Biochemist: A phenylalanine on a loop stands out at this site on our target, a PLAT domain-containing protein.

The target sequence is: MANISRIDVRIATGNRSGAGTNGHIFIGACGREFVIDSSDDDFERGADRTYTLGAGGNVSHKEFNDPRNPQLNTGHLTRFPVYLRFEPAGDHADWNLEQVDITVNPGENQVKYTTLASGPNLWLGQNYGKMIYLKGT

The binder is a nanobody, numbered sequentially, and starts as: EVQLVESGGGLVQPGRSLTLSCAASGFTSDAYMTGWYRQAPGKQRELVAAIQRRALIYADSVKGRFTISRDNAKNSIYLQMNSLRPEDTALYYCAALVLVSGDFELYWGQGTQVTVSS

A model of the two together, with the target as the first chain:
Amino acid sequence: MANISRIDVRIATGNRSGAGTNGHIFIGACGREFVIDSSDDDFERGADRTYTLGAGGNVSHKEFNDPRNPQLNTGHLTRFPVYLRFEPAGDHADWNLEQVDITVNPGENQVKYTTLASGPNLWLGQNYGKMIYLKGT
Amino acid sequence: EVQLVESGGGLVQPGRSLTLSCAASGFTSDAYMTGWYRQAPGKQRELVAAIQRRALIYADSVKGRFTISRDNAKNSIYLQMNSLRPEDTALYYCAALVLVSGDFELYWGQGTQVTVSS
């Protein structure tokens, strides 16, 4: 078991009509929920960005959006689901999710998670579901 | 409309205790984060303590001395400050990160002054 110092979250929005969103994306891990947000248009059609929580992080609200405070441990990853949760904003109801990859402690003591949505389109939102579990790899 | 009103600040001697309160309105217990920040003269505003869901978050400088808590029935957040030091002197702000009408924003109170001096 190791202390978690950093979590990299890669999120790719599909490149289809209506794919993007101005809604809010959360990553659940270790019984915590982290908001994935920056000053950019994070989830526009075709976007593919990596967000860092913890060490070297540049997400919004870094002071409480940090796996080091309270300090999380890789052993906590097996106690709670790892998931993505989408909260729609405004009248845009749905978001097309191409890919999510999570890398805990990139490099040393690394643990990875990914979506189950291999191949076909995955929609989240008011007309689908707002949450998906991520699978360990 | 989200409103946060702090109380409980004052002048206290080093080593003593003080409890800050924050009365919240315009949202219920569904805030993403609620907590306390402080700003000393000439310094940037810094997080002191926060509640994010069930996680309790403390700045290293206050860990073991301060305790944050929430009373959902009174829609209030508290900061118990023990073993106060002169460097804890600051304007203390209640804050809440809330999703309101599709906007995810951090809301602030007006602040309450804490002065630790002999």

How do the two meet?

Structural biologist: That phenylalanine is target F64, and binder M33 and L97 rest against it. Binder Y32 and F104 cover F26 and V35 on the target's strands, while CDR2 meets target E33. All structures and binding outcomes here are computed predictions, not measurements.

Biochemist: Call the best design so far the parent sequence. What does Y32→K in CDR1 do to it?

Structural biologist: Predicted binding is much weaker. The tyrosine lies against target F26 and V35, whereas the lysine variant has no reliable placement. A flexible, charged chain is probably a poor cover for that hydrophobic patch.

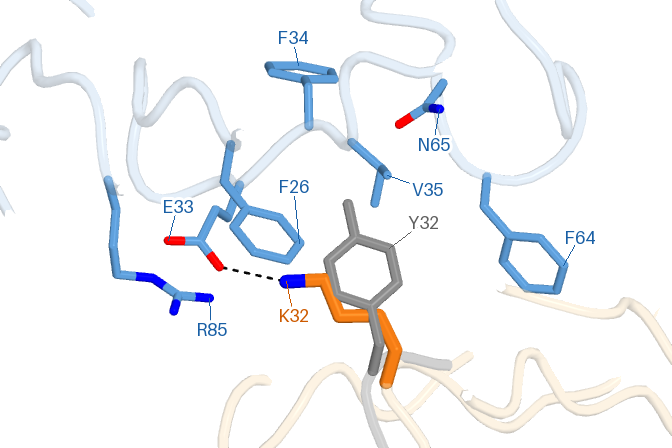
Y32→K is shown near target F26, E33 and V35, with the old side chain gray, the new one orange and target residues blue. Here and below, any dashes link polar atoms that lie close in one sampled model; the text follows the consensus of the predictions, so the two can differ.

Biochemist: What about M33→R in CDR1 with A55→L in CDR2?

Structural biologist: The pair gives far weaker predicted binding. Arginine keeps methionine's contact with target F64 and hydrogen-bonds to its backbone, while leucine just grazes target G31. However, binder R53 loses its salt bridge to target E33, and binder G102 its backbone hydrogen bond to target H24. The interface seems to shift, and either substitution could be responsible.

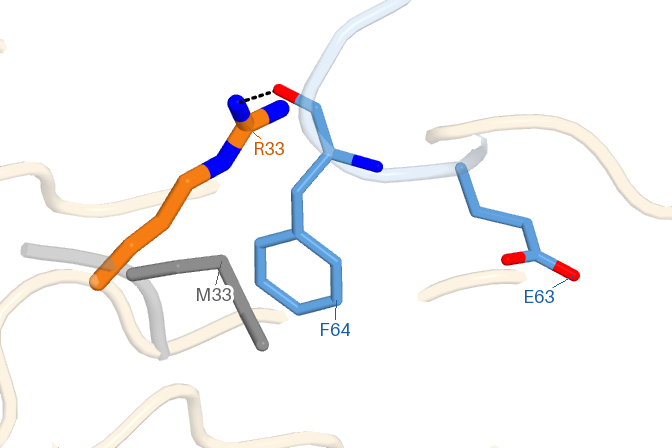
M33→R is shown beside target E63 and F64.

Biochemist: And M33→A with R53→G in CDR2?

Structural biologist: Predicted binding is essentially unchanged. Alanine still touches target F64, binder A50 joins it, and binder Y32 gains a hydrogen bond to target N65. Glycine gives up the E33 salt bridge but also removes a positive charge near target R85, so losses and gains may cancel. The parent sequence stays.

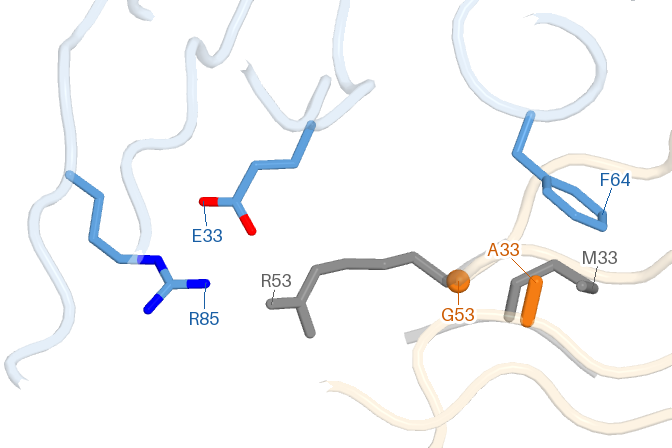
R53→G and M33→A appear with target E33, F64 and R85.

Biochemist: The next step combines Y32→I and R53→Y.

Structural biologist: Binding is predicted to be much weaker. The variant finds no convincing position, so new contacts can't be read. Giving up both the ring over target F26 and the charge facing E33 may be too costly.

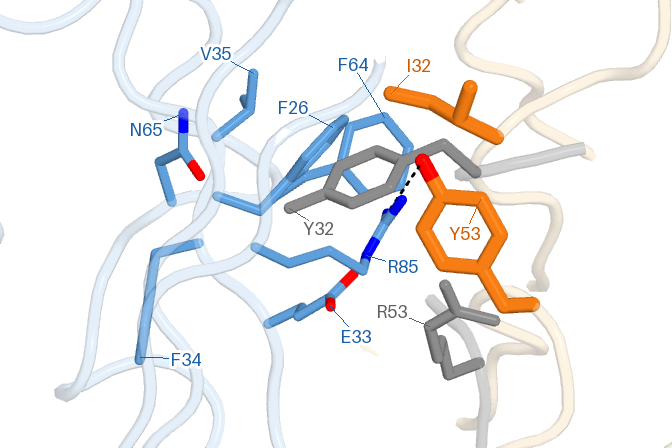
Y32→I and R53→Y appear with target F26, E33, V35 and R85.

Biochemist: How does L99→I in CDR3 fare?

Structural biologist: It leaves predicted binding about level, and isn't kept. Leucine leans on target H24, while its isomer only brushes H24 and E87. The exact shape of that contact apparently matters little.

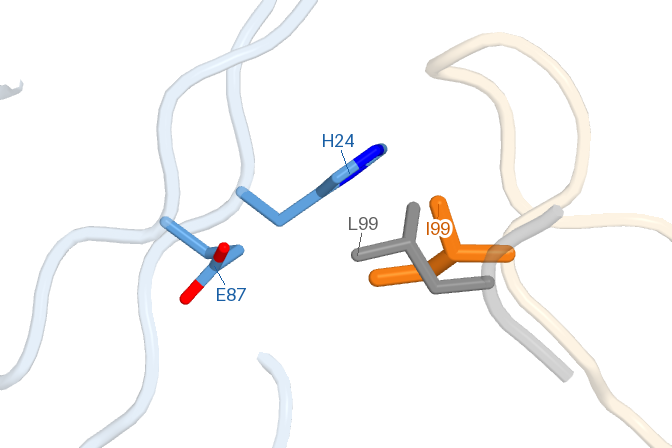
L99→I is drawn with target H24 and E87.

Biochemist: And I57→A in CDR2 together with L99→T?

Structural biologist: Much weaker binding is expected. In the parent sequence, I57 sits against target P70 and L99 against H24; the variant has no dependable arrangement. Both substitutions remove hydrophobic surface, a plausible cause, though their shares can't be separated.

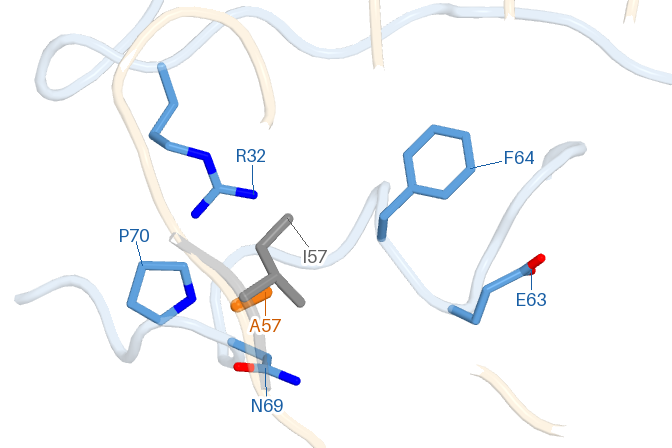
I57→A is shown near target R32, F64 and P70, with the variant laid onto the earlier design's pose.

Biochemist: What happens with M33→V and, in CDR3, F104→Y?

Structural biologist: Predicted binding is weaker. Valine stays on target F64, which also gains contacts from binder L47, A50 and Q52. Tyrosine keeps target H24 and V35 and hydrogen-bonds to H24, but trades F26 for D37, and binder G102 loses its bond to H24. The hydroxyl may draw the ring toward more polar neighbours, although valine could contribute to the decline.

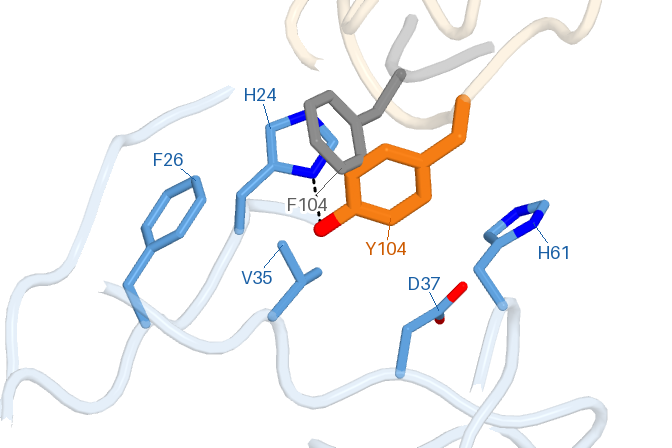
F104→Y is shown among target H24, F26, V35 and D37.

Biochemist: Then M33→Y with R53→K?

Structural biologist: Modelled binding becomes far weaker. No trustworthy placement shows what becomes of the old contacts with target F64 and E33. Since lysine preserves the charge, I suspect the tyrosine crowds F64, but this step doesn't isolate it.

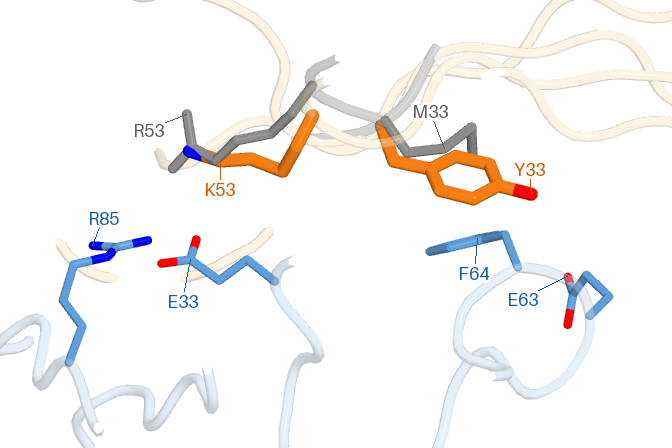
R53→K and M33→Y appear near target E33, F64 and R85, with the variant laid onto the earlier design's pose.

Biochemist: What of Y32→P with R53→G?

Structural biologist: The prediction is much weaker binding. Proline hardly reaches target F26 and leaves V35, glycine makes no lasting contact, and the bond from binder G102 to target H24 disappears. R53→G is tolerated alongside M33→A, which points toward proline, with its small surface and constrained backbone.

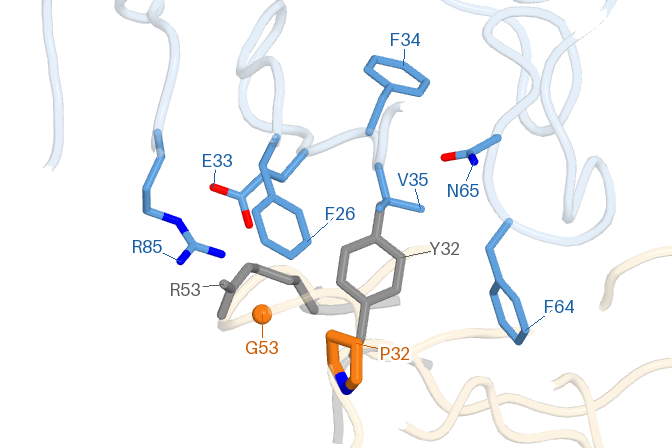
Y32→P and R53→G are drawn with target F26, E33, V35 and R85.

Biochemist: And Y32→W with G102→Y in CDR3?

Structural biologist: Here predicted binding is far weaker. Tryptophan retains target F26 and V35, adds F34 and hydrogen-bonds to E33. Tyrosine lies against target N22, A89 and G90, while the backbone bond to H24 passes to binder S101. Binder D103 also approaches target D37, a possible repulsion, but the contacts don't clearly explain so large a loss.

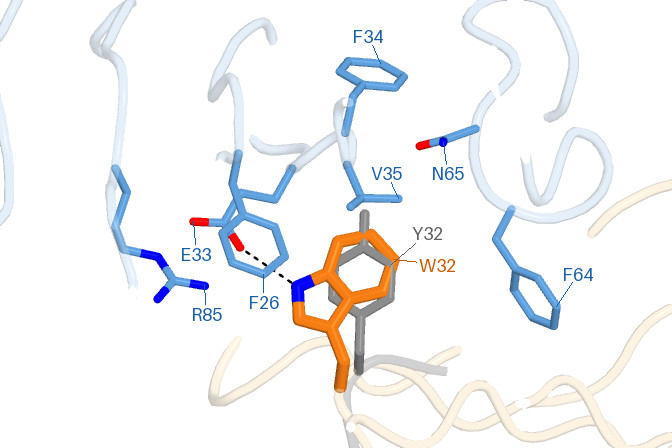
Y32→W is shown with target F26, E33, F34 and V35.

Biochemist: What does I57→F do?

Structural biologist: Predicted binding is stronger, and this becomes the parent sequence. Isoleucine contacts target P70; phenylalanine reaches both P70 and R32. In the binder framework, Y37 gains a hydrogen bond to target N69, and L47 settles against N69 and P70. A flat aromatic face suits proline rings and arginine side chains, and probably seats the framework better on this loop.

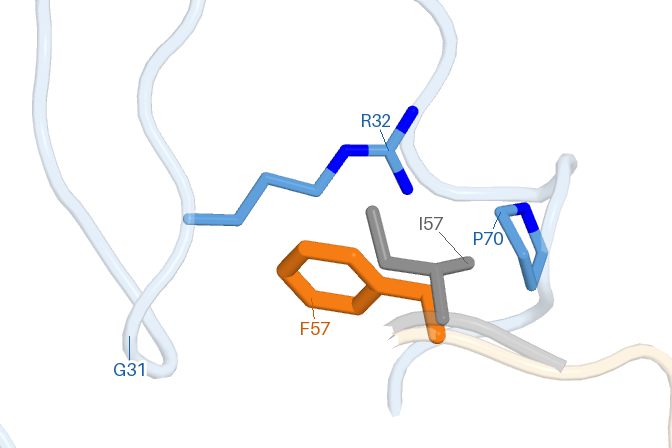
I57→F appears with target G31, R32 and P70, with the old binder laid onto the new pose.

Biochemist: From there, how about Q52→Y in CDR2 and F104→W?

Structural biologist: That makes predicted binding much weaker. In the parent sequence, Q52 hydrogen-bonds to the backbone of target E33, and F104 nestles among target H24, F26, V35 and H61. The variant can't be placed with confidence, perhaps because one or both larger side chains don't fit.

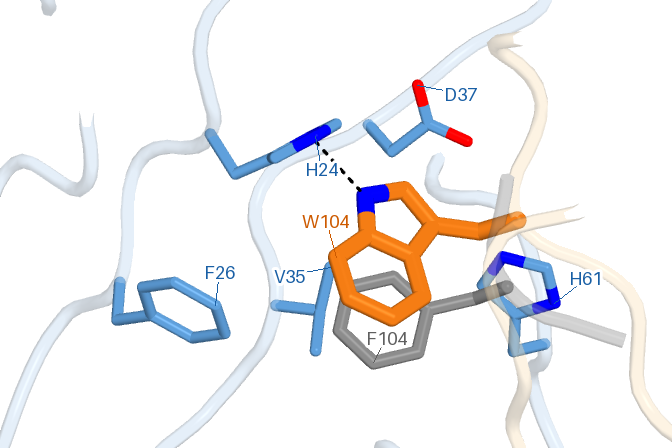
F104→W is drawn among target H24, F26, V35 and H61.

Biochemist: And L97→T with G102→P, both in CDR3?

Structural biologist: Far weaker binding is predicted, with no settled geometry to inspect. Threonine offers less hydrophobic surface where leucine meets target H61 and F64. Proline restricts the loop and lacks an amide hydrogen, so it might disrupt the backbone bond that glycine makes to target H24.

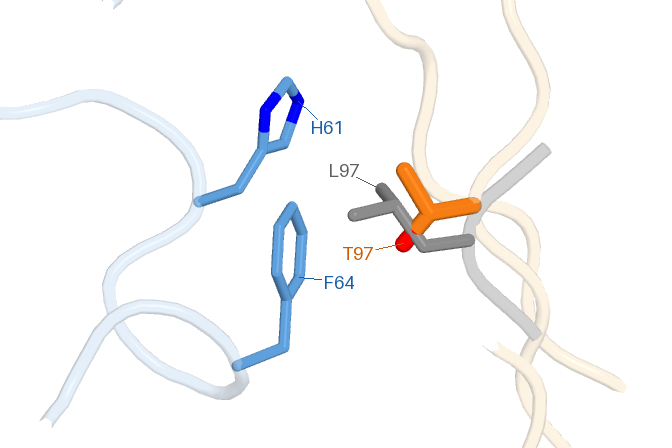
L97→T is shown beside target H61 and F64.

Biochemist: What comes of T34→A in CDR1 with A55→N?

Structural biologist: Computed binding is stronger, and both substitutions join the parent sequence. Position 34 only skims target F64 before and after. Asparagine turns alanine's glancing contact with target G31 into a hydrogen bond to its backbone. That amide is the likelier contributor, though neither change is tested alone.

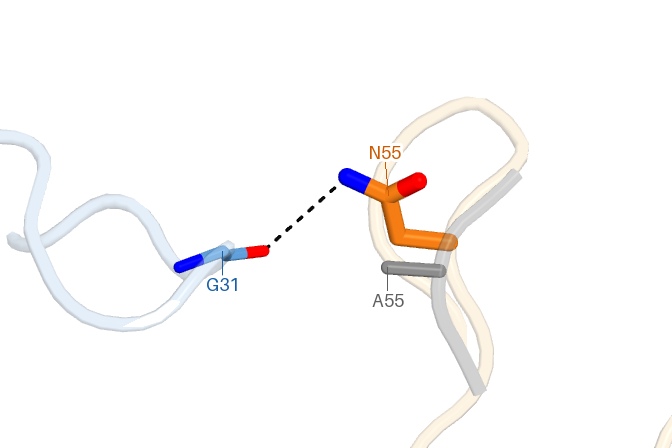
A55→N is shown beside target G31.

Biochemist: And M33→I with G102→N?

Structural biologist: This step gives stronger predicted binding, so both are kept. Isoleucine maintains the hydrophobic contact with target F64, which binder L47 now reaches too. Asparagine preserves glycine's backbone bond to target H24 and adds hydrogen bonds to H24 and the backbone of target N22. Better packing, the polar network or both could account for it.

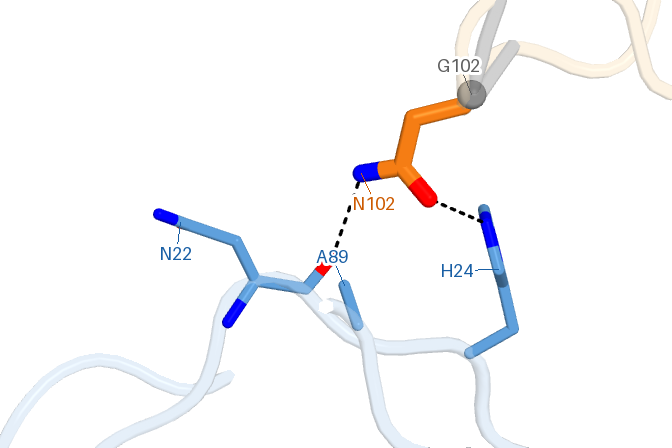
G102→N is drawn with target N22, H24 and A89.

Biochemist: Which design is best overall?

Structural biologist: The one carrying M33→I, T34→A, A55→N, I57→F and G102→N. Its predicted binding is far stronger than the starting design's, and its interface is confidently modelled.

Its sequence is: EVQLVESGGGLVQPGRSLTLSCAASGFTSDAYIAGWYRQAPGKQRELVAAIQRRNLFYADSVKGRFTISRDNAKNSIYLQMNSLRPEDTALYYCAALVLVSNDFELYWGQGTQVTVSS

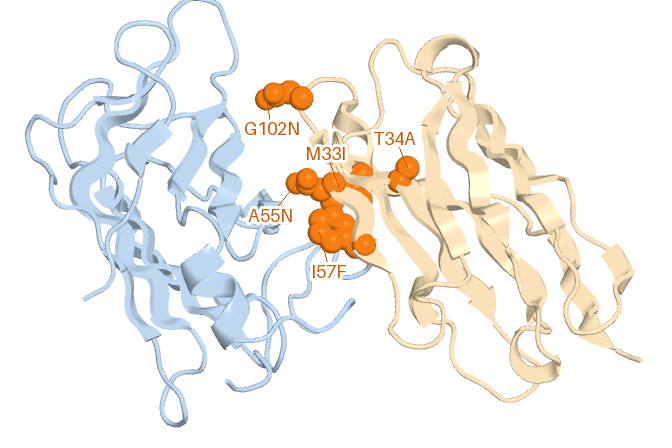
The whole final complex shows the target in pale blue and the binder in pale orange, with side chains that differ from the start as orange spheres.

Biochemist: So what does this target want from a binder?

Structural biologist: The predictions favor tyrosine at binder position 32 and phenylalanine at 104 over target F26 and V35, plus phenylalanine at 57 against target R32 and P70. Aliphatic residues at binder 33, 47 and 97 suit the loop bearing target H61 and F64. Amide side chains at binder 52, 55 and 102 reach the target backbone at E33, G31 and N22 respectively, and N102 also holds target H24.

Binder 53 and 99 allow some variation. The predictions disfavor replacing Y32, and every variant that visibly loses the backbone bond from binder 102 to target H24 fares worse. With less certainty, because these substitutions come in pairs, they also argue against arginine or tyrosine at 33, bulkier residues at 52 and 104, and stripping hydrophobic surface from 57, 97 or 99.